Side-chain changes in a minibinder against an MGMT family protein

The target was an MGMT family protein from Candidatus Saccharibacteria.

Target sequence: MVNNGNLQQAVYKLMSILPAEKVTTYGDLAVMAGSPGAARIVGGIAHSGPEELPWHRLVNVQGGLAIGYPGGQDAQRQLLAHDGIDCDNQYRVCDFATRRWRPKL

Starting binder sequence: MSEEVRRALREARGIAYELDGEWDLIVLRGPSASAADRRDAREFHEEAARKRREAEEIAKRNPDGPPASLAKLRRLIREVRDLLRKLARLR

All structures and binding effects described here were predicted by computation, and none was measured in the laboratory.

The first trial combined W23F and L28E in the binder's first helix, and predicted engagement of the target intensified. W23 had rested against target N60 and Q62 and formed a hydrogen bond with Q62. Phenylalanine kept the packing without the bond, so the indole nitrogen appeared dispensable. L28 had only grazed target G27 and V61, whereas glutamate lay against V61 and formed a salt bridge with target R100, although it also came near the like charge of target D28. The two contributions could not be separated, and both changes were carried into the working design.

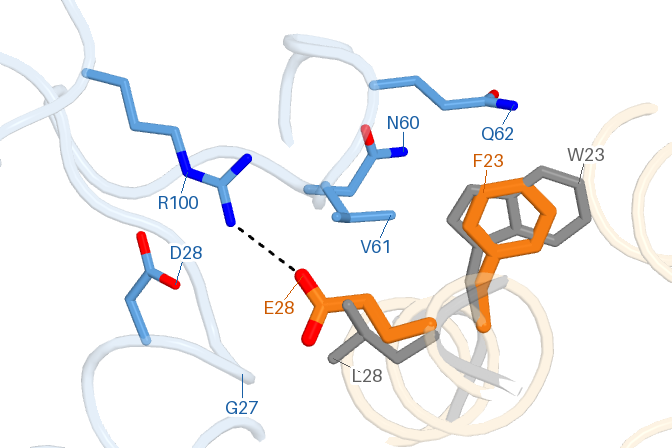
Binder changes W23F and L28E near target N60, V61, Q62 and R100, with old side chains in gray, new ones in orange and target residues in blue. The close-ups each come from a single predicted structure, whose polar contacts are dashed; the discussion ignores those that don't recur across predictions.

Applied to the working design, R10E and E22W, both in the first helix, strongly disfavored predicted binding. R10 had made a backbone hydrogen bond with target H47, and glutamate still bonded to that histidine while also packing against it. Tryptophan at position 22 lay against target R40 but could not replace the salt bridge that E22 had made. Binder L19 and D20 picked up contacts with target I67 and G68, respectively, but binder Y17 lost its packing on target Y26 and A66, and binder E18 its packing on R40. The lost charge pair and the disturbed neighbors were plausible causes, though neither change was tested alone.

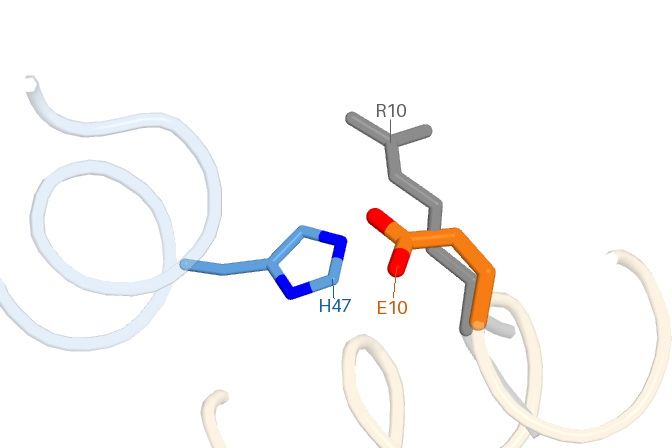
Binder change R10E beside target H47.

The next trial paired Y17P in the first helix with E56K in the second, and predicted affinity fell sharply. The variant could not be placed on the target with confidence, so its contacts could not be read. Y17 had fitted among target Y26, G43, A46, H47, A66, G68 and Y69, while E56 had no stable contact at this stage. Proline removes the aromatic ring and lacks the backbone NH needed within a helix, which made Y17P the likelier cause, although the charge reversal at position 56 could not be excluded.

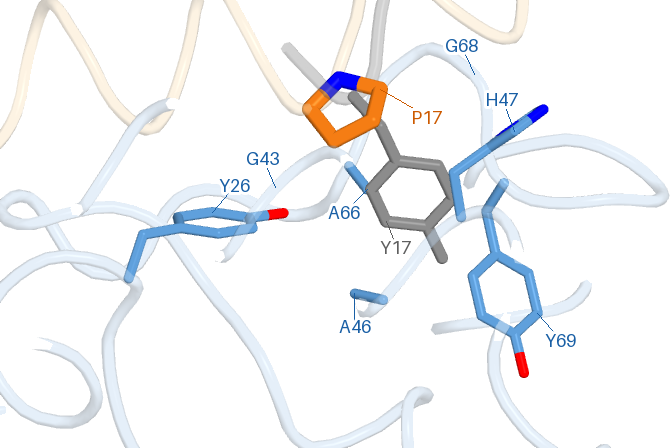
Binder change Y17P among target Y26, G43, A46, H47, A66, G68 and Y69.

When R13K and G21A were applied to the first helix, predicted binding went down steeply. Lysine retained the packing of R13 on target G68 and P70 and also reached H47. G21 had made only glancing contact with target Y26, A39 and R40, and alanine pressed against all three. Binder E22 gained packing on R40, but binder R10 lost its bond to target H47, and binder Y17 and D24 lost their packing on target A66 and N60, respectively. One reading was that the added methyl group propped the helix away from a close-fitting surface, but the lysine may have shared the responsibility.

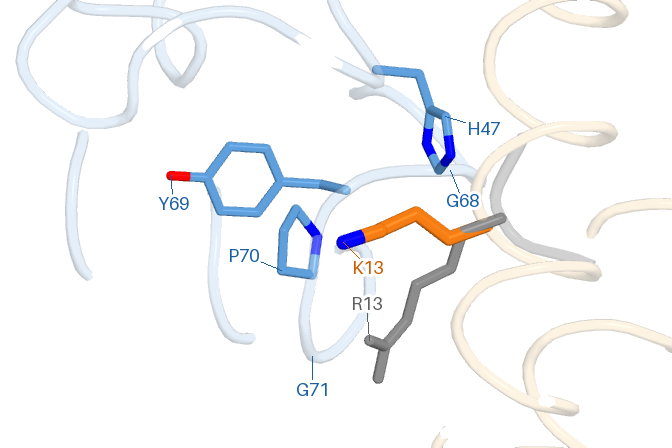
Binder change R13K near target H47, G68 and P70.

With R52A, a single change in the second helix, predicted engagement of the target strengthened. The arginine had lain against target G68 and formed hydrogen bonds with the backbone of G68 and Y69. Alanine gave these up and merely brushed target I67, while binder E56, a turn further along the helix, came to rest on target G71. Removing a long, flexible, charged side chain may have let the helix settle against this target loop, a benefit that apparently outweighed the lost bonds. R52A joined W23F and L28E in the working design.

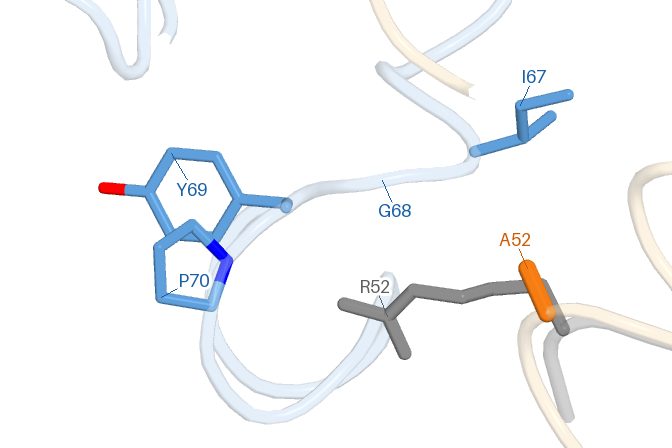
Binder change R52A beside target I67, G68, Y69 and P70.

Together, E22D in the first helix and L84Y in the third disfavored binding in the prediction. Both positions faced target R40. Aspartate, one methylene shorter than glutamate, touched the arginine but no longer formed the salt bridge, and tyrosine made only marginal contact where L84 had packed. Binder R29 gained a salt bridge with target D28 and packing on V31, at the price of approaching the positive target R100. The weakened hold on R40 offered a reasonable explanation, and the pair was not retained.

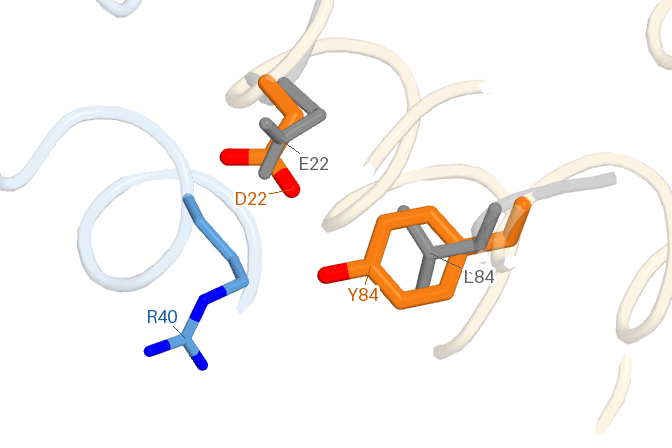
Binder changes E22D and L84Y around target R40.

For the binder in complex with the target, D20V in the first helix was predicted to reduce affinity. D20 had packed on target Y26 and formed a hydrogen bond with the backbone of target I67. Valine touched Y26, N60 and I67, but its side chain could not accept a hydrogen bond. Binder D24 also lost its bond to the backbone of Y26, and binder H45 its packing on I67. This site therefore seemed to need a polar group that could meet the exposed target backbone, for which added nonpolar contact was a poor substitute.

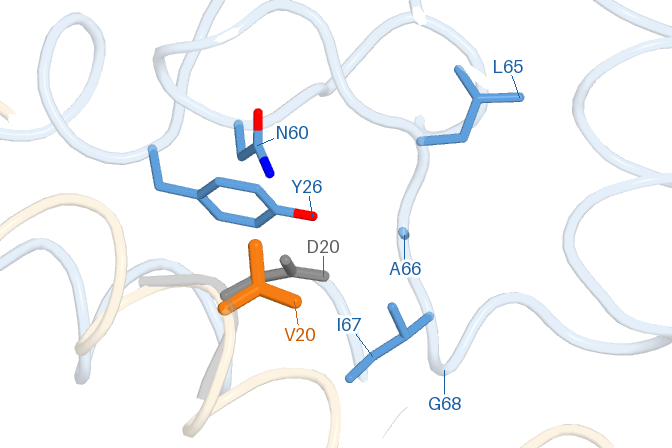
Binder change D20V near target Y26, N60, I67 and G68.

When E28I was introduced into the first helix, predicted binding stayed essentially flat. Isoleucine gave up the salt bridge with target R100 and only skimmed G27 and V61, but it also removed the negative charge next to target D28. The attraction and repulsion of the glutamate may have roughly cancelled. This hinted that the gain in the first trial owed more to W23F, although that change was never tested alone. The working design kept E28.

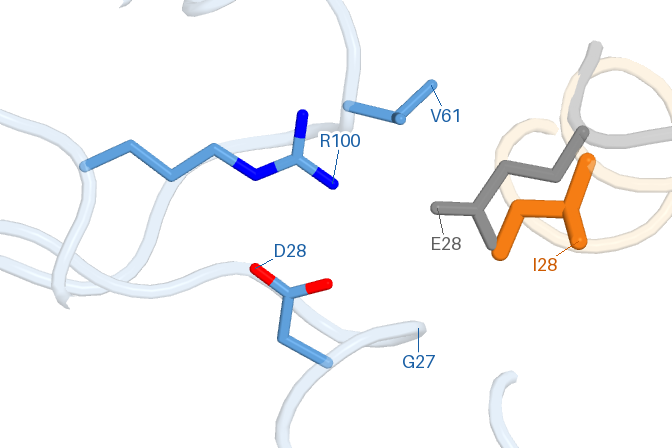
Binder change E28I near target G27, D28, V61 and R100.

Predicted engagement of the target by the Y17F variant persisted almost unchanged. Phenylalanine occupied the same site as the first-helix tyrosine, contacting target Y26, G43, A46, H47, A66, G68 and Y69. The aromatic ring thus appeared to supply what the site required, with little contribution from the hydroxyl group. With no advantage to the change, Y17 remained.

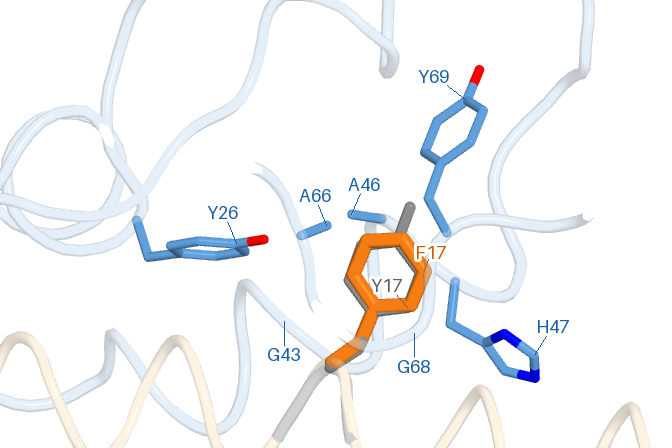
Binder change Y17F among target Y26, G43, A46, H47, A66, G68 and Y69.

Applied to the working design, E22D with the third-helix change A88K disfavored modelled binding. Aspartate again touched target R40 without forming the salt bridge. A88 had been at the very edge of contact with R40, and lysine placed a positive charge near that arginine, while binder L84 lost its packing on it. Both E22D variants had therefore lost the same salt bridge and the same packing, so the cost could not be assigned to the aspartate alone. Charge repulsion may have added to it here, and neither change was kept.

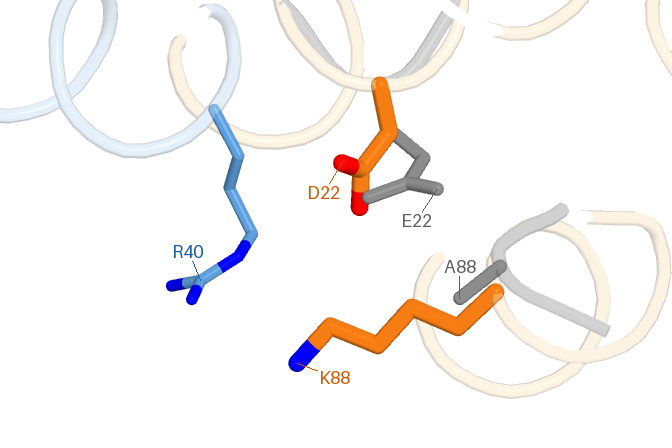
Binder changes E22D and A88K around target R40.

The combination of R53K in the second helix and K72E in the third was approximately neutral for predicted affinity. R53 had formed a hydrogen bond with target Q73, whereas lysine found no lasting partner. Position 72 had no consistent contact with the target before or after its charge was reversed. The bond to Q73 seemed to contribute little, and the working design stayed as it was.

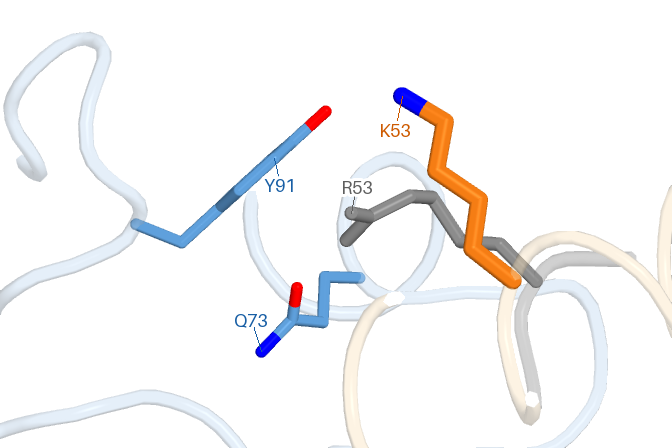
Binder change R53K near target Q73 and Y91.

When R10K and A16K were applied to the first helix, predicted binding dropped markedly. Lysine at position 10 preserved the backbone hydrogen bond with target H47. A16 had packed on target I67, and the much longer lysine extended to G68 as well, while binder E56 lost its contact with target G71. Since the interaction at position 10 was intact, the likelier explanation was that a large, charged side chain at position 16 crowded the target loop.

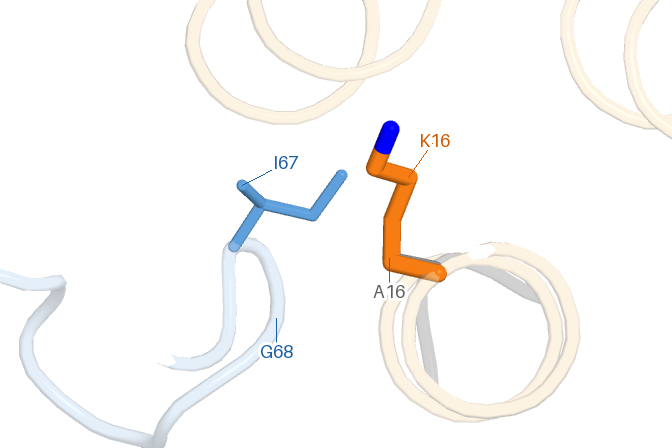
Binder change A16K beside target I67 and G68.

With R10Y alone, predicted engagement of the target remained much the same. Tyrosine maintained the backbone hydrogen bond with target H47 and added packing against the histidine, without evident benefit. A bond made through the backbone can survive a change of side chain, which may explain the tolerance at this point in the first helix. R10 was retained.

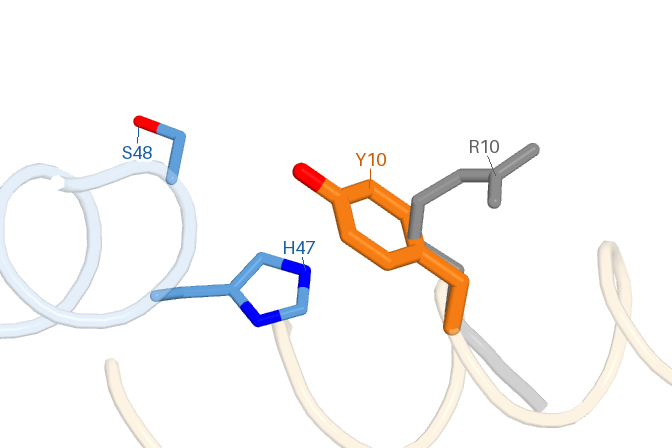
Binder change R10Y near target H47 and S48.

Applied together in the first helix, R10K and E28K were predicted to be about neutral for binding. K10 again kept the bond with target H47. K28 lost the salt bridge with target R100 and the packing on V61, making only faint contact with target G27, D28 and V31. Position 28 had now accommodated acidic, nonpolar and basic side chains with little difference. The tolerance of R10K here also pointed to A16K as the main liability in their earlier pairing. Neither lysine was adopted.

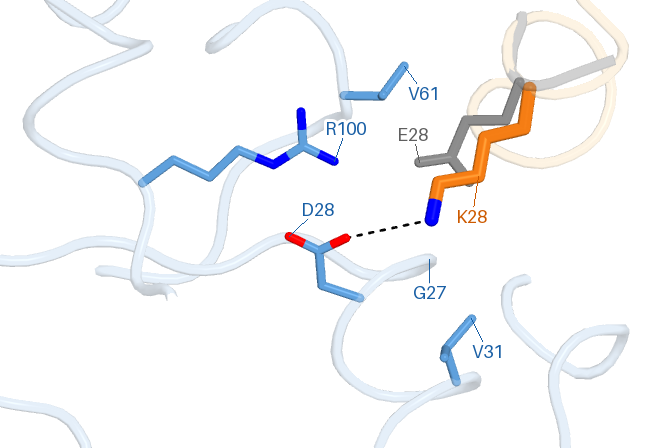
Binder change E28K near target G27, D28, V31, V61 and R100.

For the bound binder, A48I in the second helix caused a large reduction in predicted affinity. A48 had lightly touched target I67, yet the larger isoleucine made no stable contact with the target at all. Binder D20 gained a hydrogen bond and packing with target N60, while binder E56 lost its contact with target G71. The direct contacts did not explain so large an effect, although the branched side chain may have altered how the binder's helices sat against each other and the target.

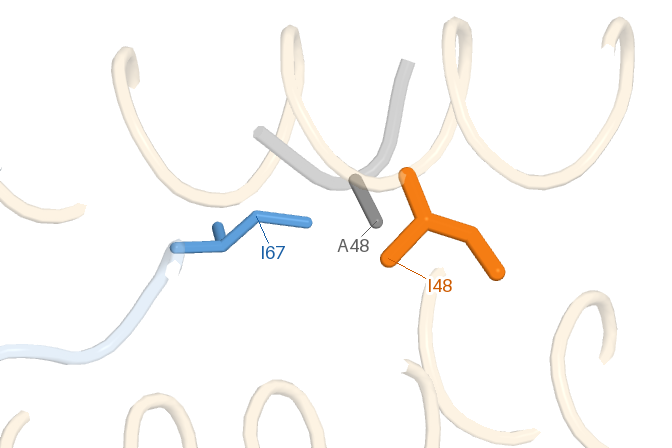
Binder change A48I near target I67.

When A48Y was combined with R91P at the binder's C-terminal end, predicted binding went down substantially. Tyrosine did pack on target I67, and proline removed a positive charge that had been close to target R40. However, binder Y17 lost its packing on target Y69, binder E22 its salt bridge with R40, and binder E56 its contact with target G71. The effect of R91P was not isolated, but both enlargements of position 48 had displaced E56 and fared poorly, suggesting little room for a residue larger than alanine.

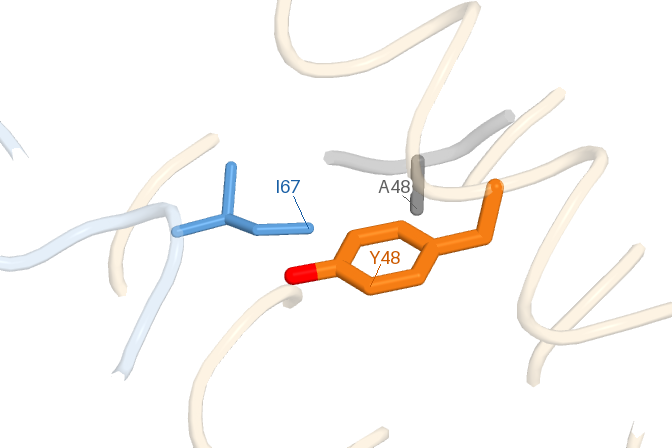
Binder change A48Y near target I67.

The best design overall carried W23F, L28E and R52A. It was predicted to bind far better than the starting binder, and its interface was modelled with confidence.

Final binder sequence: MSEEVRRALREARGIAYELDGEFDLIVERGPSASAADRRDAREFHEEAARKAREAEEIAKRNPDGPPASLAKLRRLIREVRDLLRKLARLR

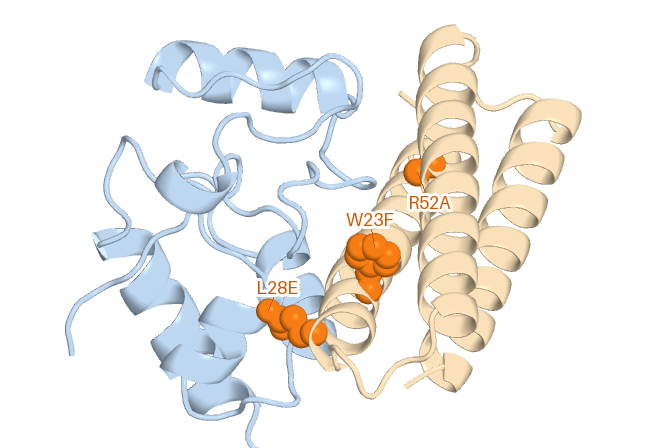
The final complex, with the target in pale blue, the binder in pale orange and the side chains that differ from the start as orange spheres.

Taken together, the predictions favored an interface carried by the binder's first helix. They favored an aromatic ring, tyrosine or phenylalanine, at binder position 17 among target Y26, H47 and Y69, and aspartate at position 20 to meet the backbone of target I67. Phenylalanine at position 23 suited target N60 and Q62. Binder D24, which was never varied, bonded to the backbone of target Y26, G27 and V61. Target R40 was best served by salt bridges from binder E18 and E22 together with packing from L84, and variants that disturbed this arrangement fared worse.

Against the target loop from I67 to G71, the predictions favored small side chains, with alanine at binder positions 48 and 52 and probably at 16. Glycine at position 21 also appeared worth keeping, though the evidence came from a paired change. Positions 10 and 28 were tolerant, as 53 and 72 seemed to be. The features to avoid were proline within the first helix, a nonpolar residue at position 20, additional positive charge near target R40, and added bulk where the binder already lay close to the target.